The surface covered by the binder on this target, a DUF3990 domain-containing protein from Gammaproteobacteria, was a nonpolar patch of isoleucine, phenylalanine and tryptophan side chains, bordered by acidic residues and the target's N terminus. The starting design, a 70-residue minibinder, laid its first helix across this patch, with further contacts from its second helix, loops and first strand. All structures and binding effects described here were inferred by computation, not observed in experiments.

Target sequence: MNEILSYHGTLESDGNNIVSGAIGVKLGGGELGQGFYLGDMAHEAFAWAKKRGARYKKPYAVVKFEMTEMDFFSFDILSIDRDIALYWKRKIKYKGVPQSYNFGVDMVWSPIVGGNIEDANQYKWESASAEKYLNGSSVLRVKV

Starting binder sequence: MIETITLTAKGHLDPVFDFLRRKAAYYGVDLEIVLLNPDEPDAPRLYEVTFEGDEENVEHMKELIERAAR

Each design was made from the best one so far, called the reference, and compared with it.

The first design changed binder phenylalanine 19 to methionine and came out level with the start in the prediction. Like Phe19, the methionine reached from the first helix to target Ile4, Phe73 and Trp109, suggesting that a flexible nonpolar chain could stand in for the ring. The starting design remained the reference.

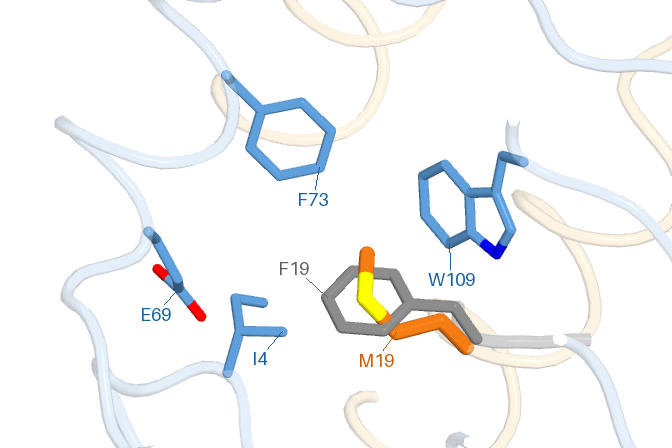
Binder phenylalanine 19 (gray) to methionine (orange), with target Ile4, Glu69, Phe73 and Trp109 in blue. In every panel, a dashed line is a polar contact in that particular model; the discussion ignores those that don't recur across predictions.

Editing tyrosine 26 to phenylalanine, farther along that helix, left the binder about as likely to bind, by the model. Either ring rested against target Met1, so the hydroxyl seemed to add little. The edit was not kept.

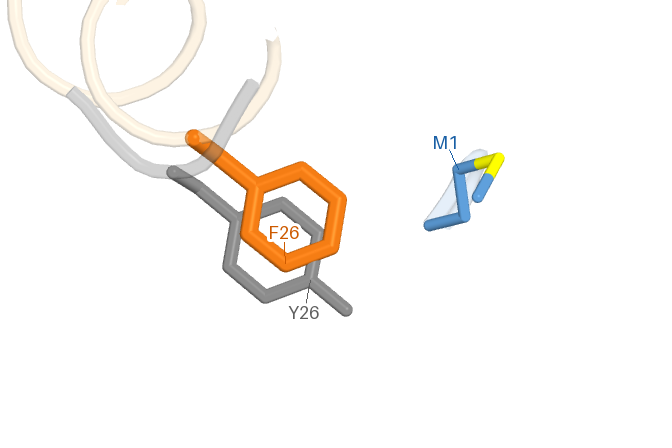
Binder tyrosine 26 to phenylalanine, beside target Met1.

In the binder's second helix, histidine 60 to threonine was neither favored nor disfavored by the calculation. His60 had hydrogen-bonded to target Asn2 and Glu69, whereas the shorter threonine made no lasting contact. Binder Leu64 also lost touch with target Glu69, while binder Leu13 gained a backbone hydrogen bond to target Asp81. The lost contacts were apparently minor or compensated, and the reference stood.

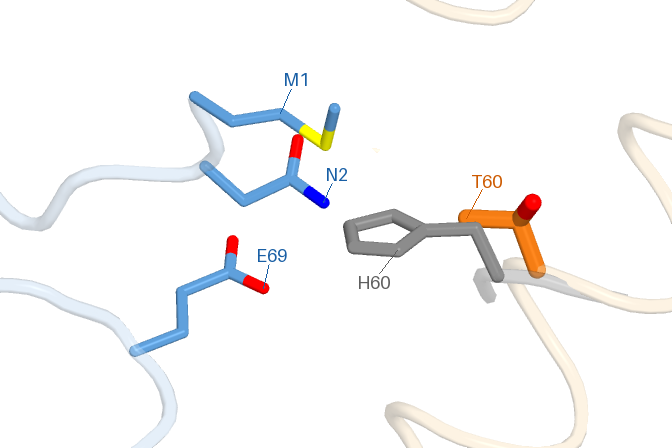
Binder histidine 60 to threonine, with target Met1, Asn2 and Glu69.

Arginine 67 to histidine, in the same binder helix, also came out even in the prediction. Both side chains lay against target Phe73, a contact that evidently did not need arginine's length or charge. Arg67 stayed.

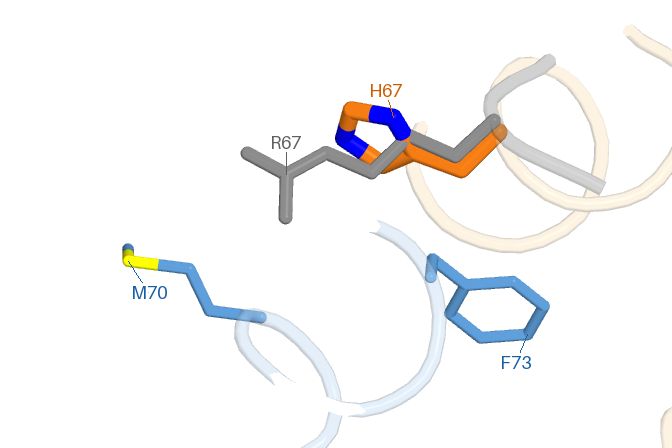
Binder arginine 67 to histidine, with target Met70 and Phe73.

The next design changed histidine 12 to leucine, in the loop before the binder's first helix, and was more likely to bind, by the model. His12 had made backbone hydrogen bonds with target Ser79, touched Ile80 and Asp81, and hydrogen-bonded to Asp81. Leucine gave up the backbone-to-backbone bond with Ser79 and the bond to Asp81, but kept the rest and reached target Ile84. A nonpolar side chain probably suited the neighboring isoleucines better. This design became the reference.

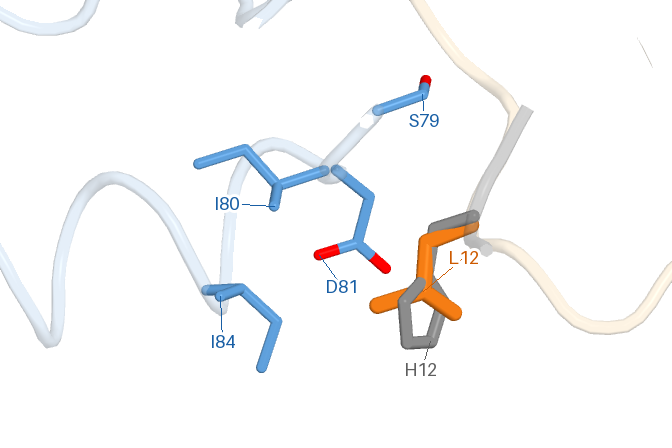
Binder histidine 12 to leucine, with target Ser79, Ile80, Asp81 and Ile84.

Taking that leucine 12 to tyrosine put the binder behind in the prediction. Tyr12 retained the backbone hydrogen bond to target Ser79 and the packing against Ile80 and Ile84, but no longer touched Asp81. Together with the histidine result, this suggested that an aliphatic side chain fitted the loop better than a ring bearing polar atoms. Leu12 was retained.

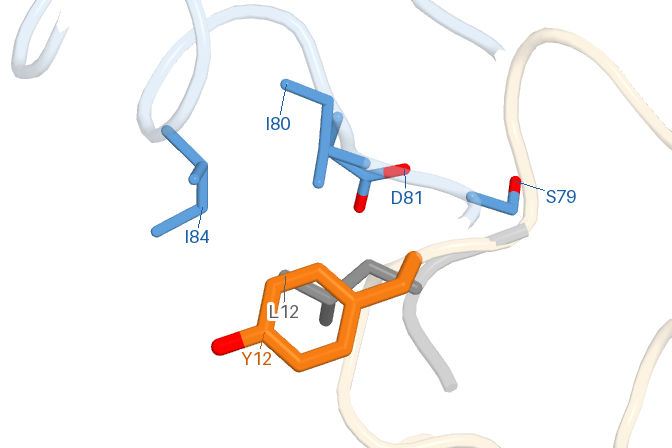
Binder leucine 12 to tyrosine, with target Ser79, Ile80, Asp81 and Ile84.

Valine 16 to phenylalanine, in the binder's first helix, was disfavored by the calculation. Val16 had sat against target Trp109, and the ring reached Phe73 as well. Meanwhile binder Leu12 lost its contacts with target Ser79, Ile80 and Asp81, and binder Leu13 met Asp81 instead. The added bulk may have disturbed the seating of the helix and loop. The edit was dropped.

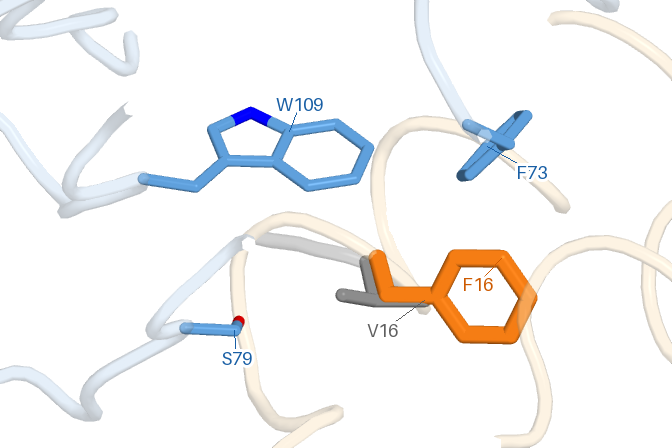
Binder valine 16 to phenylalanine, with target Phe73, Ser79 and Trp109.

With valine 16 changed to leucine, the binder was far less likely to bind, by the model. No reliable placement on the target emerged, so there were no new contacts to interpret. Both replacements were larger than valine, hinting at limited room beside target Trp109, although size alone did not explain why leucine fared worse than phenylalanine. Val16 stayed.

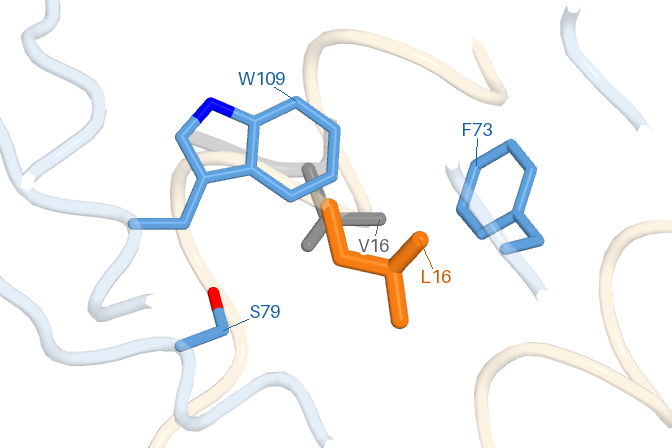
Binder valine 16 to leucine, with target Phe73, Ser79 and Trp109.

A design changing lysine 23 to asparagine, also in the binder's first helix, came out far behind in the prediction. Lys23 had formed a salt bridge with target Glu69 and hydrogen bonds to the backbone of Met1 and Glu3. With asparagine, the bound arrangement was uncertain. A short, neutral amide presumably could not replace a long, charged side chain linking those groups, and the lysine was kept.

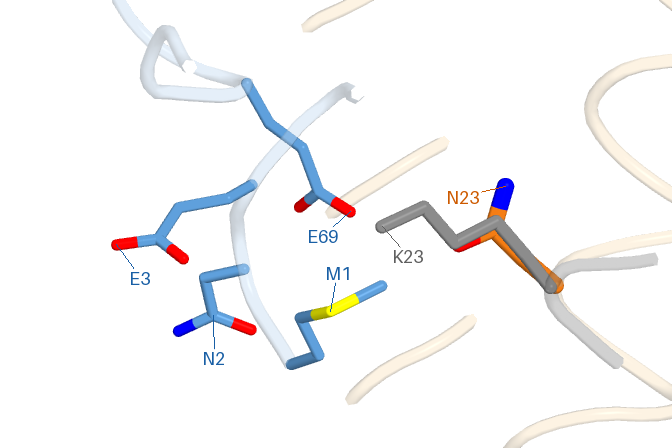
Binder lysine 23 to asparagine, overlaid on the reference's pose, with target Met1, Asn2, Glu3 and Glu69.

Changing binder phenylalanine 19 to glutamate was strongly disfavored by the calculation. The ring had nestled among target Ile4, Phe73 and Trp109, and the edited binder could not be positioned with confidence. Burying a carboxylate among nonpolar side chains is costly, which probably accounted for the result. The reference was unchanged.

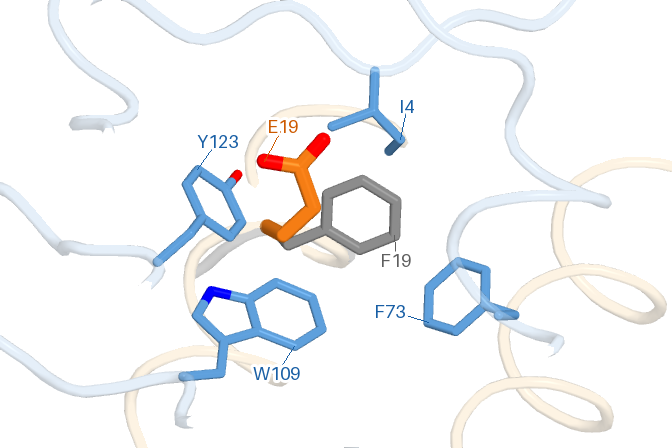
Binder phenylalanine 19 to glutamate, with target Ile4, Phe73, Trp109 and Tyr123.

Phenylalanine 17 to leucine, in the same binder helix, came out ahead in the prediction. Neither residue was in sustained contact with the target, but the nearby loop changed its hold: binder Leu13 settled against target Ile80 and Asp81, while Leu12 lost those contacts and its bond to Ser79. The benefit may have come from repacking within the binder. A similar loop change had accompanied Phe16, however, so the contacts alone did not explain it. This design, carrying Leu12 and Leu17, became the reference.

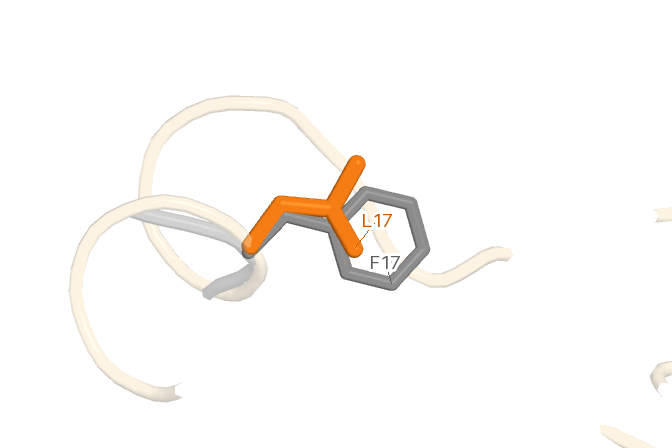
Binder phenylalanine 17 to leucine, with no target residue near enough to draw.

Editing binder tyrosine 26 to arginine made no clear difference in the prediction. Arginine gave up the ring's packing against target Met1 and found no regular partner, which suggested that this contact contributed little. The edit was not carried forward.

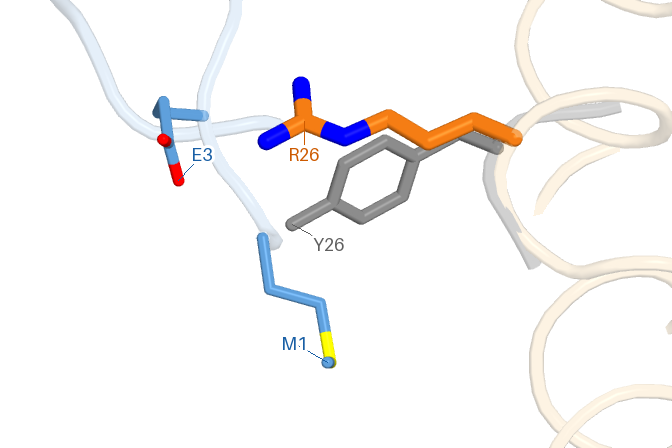
Binder tyrosine 26 to arginine, with target Met1 and Glu3.

After leucine 7 was changed to valine in its first strand, the binder was about as likely to bind as before, by the model. Neither side chain engaged the target, and the smaller one appeared to be tolerated. The reference kept Leu7.

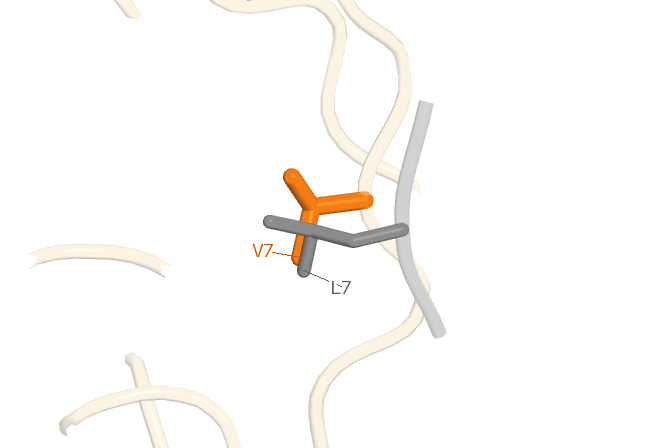
Binder leucine 7 to valine, with no target residue close enough to show.

Another design combined leucine 7 to valine and threonine 8 to isoleucine, in the binder's first strand, with glutamate 52 to arginine in its third, and was favored by the calculation. None of these positions held a steady contact with the target before or after. Elsewhere, binder Arg45 regained the salt bridge to target Asp81 seen in the starting design. Valine and isoleucine suit strands, and replacing glutamate with arginine might help near an acidic surface, but these were only possible reasons. Val7 alone had been neutral and the other edits were not tried separately, so no single edit could be credited. All three entered the reference.

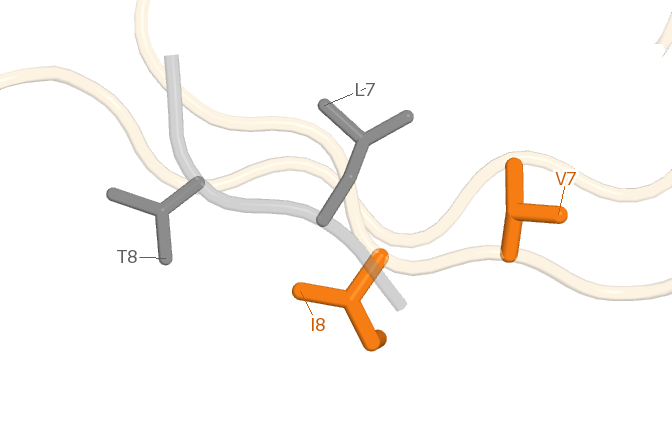
Binder leucine 7 to valine and threonine 8 to isoleucine, with the earlier binder overlaid on the new pose and no target residue near enough to draw.

Phenylalanine 19 to tyrosine made the binder far less likely to bind, by the model. The ring still lay against target Ile4, Phe73 and Trp109, and the residue added a hydrogen bond to Glu69, so the contacts gave no obvious reason. Since methionine had been tolerated and glutamate had not, the site perhaps penalized any polar group that had to shed water to enter. Phe19 remained.

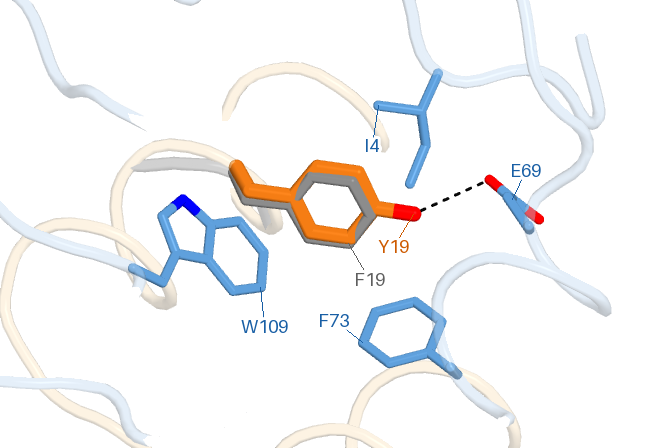
Binder phenylalanine 19 to tyrosine, with target Ile4, Glu69, Phe73 and Trp109.

Near the start of the binder's first helix, proline 15 to tyrosine came out far behind in the prediction. Pro15 had fitted against target Trp109, Ser110, Pro111 and Asn121. Tyrosine kept those neighbors and added hydrogen bonds to the backbone of target Ile80 and Trp109, while binder Tyr27 gained one to target Glu69. Binder Asp14, however, lost its backbone hydrogen bond and packing with target Asp81, along with the close approach of their like charges. The large ring may have displaced the start of the helix, where proline's rigidity is often useful. The edit was discarded.

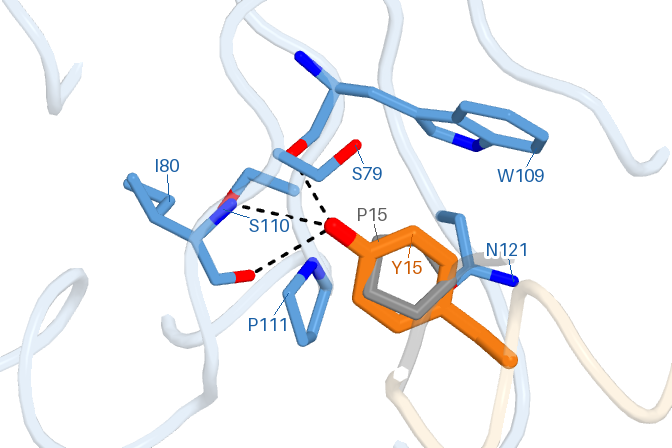
Binder proline 15 to tyrosine, with target Ser79, Ile80, Trp109, Ser110, Pro111 and Asn121.

The best design overall carried leucine 7 to valine, threonine 8 to isoleucine, histidine 12 to leucine, phenylalanine 17 to leucine and glutamate 52 to arginine. It came out far ahead of the start in the prediction, with a confidently modelled interface.

Final binder sequence: MIETITVIAKGLLDPVLDFLRRKAAYYGVDLEIVLLNPDEPDAPRLYEVTFRGDEENVEHMKELIERAAR

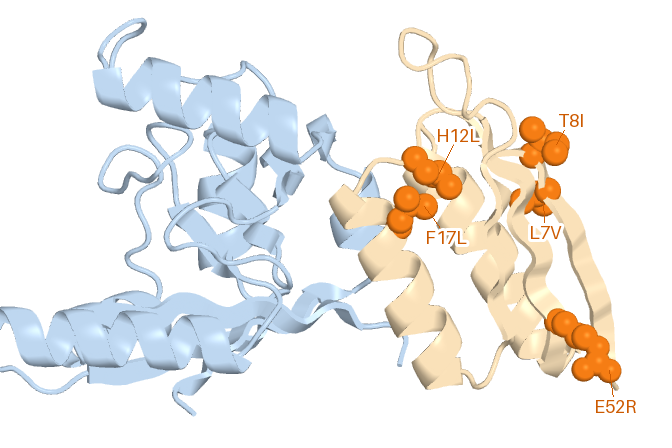
The whole final complex, with the target pale blue, the binder pale orange and the side chains that differ from the start as orange spheres.

Against this target, the predictions favored an interface carried by the binder's first helix. They preferred compact Pro15 and Val16 beside target Trp109, a nonpolar phenylalanine or methionine at position 19 against target Ile4, Phe73 and Trp109, and the long, positive Lys23 between target Glu69 and the N-terminal backbone. Binder Arg22 and Arg45 paired with target Asp40 and Asp81, though neither was tested by an edit. Binder positions 26, 60 and 67 tolerated the replacements tried.

The predicted gains came from around this core: leucine at binder positions 12 and 17, and the strand edits as a group. In the final complex it was binder Leu13, rather than Leu12, that covered target Ser79, Ile80 and Asp81. The calculations argued against polar rings at binder position 12, larger side chains at 15 and 16, a charge or hydroxyl at 19 and a short, neutral residue at 23, even where the replacement added hydrogen bonds.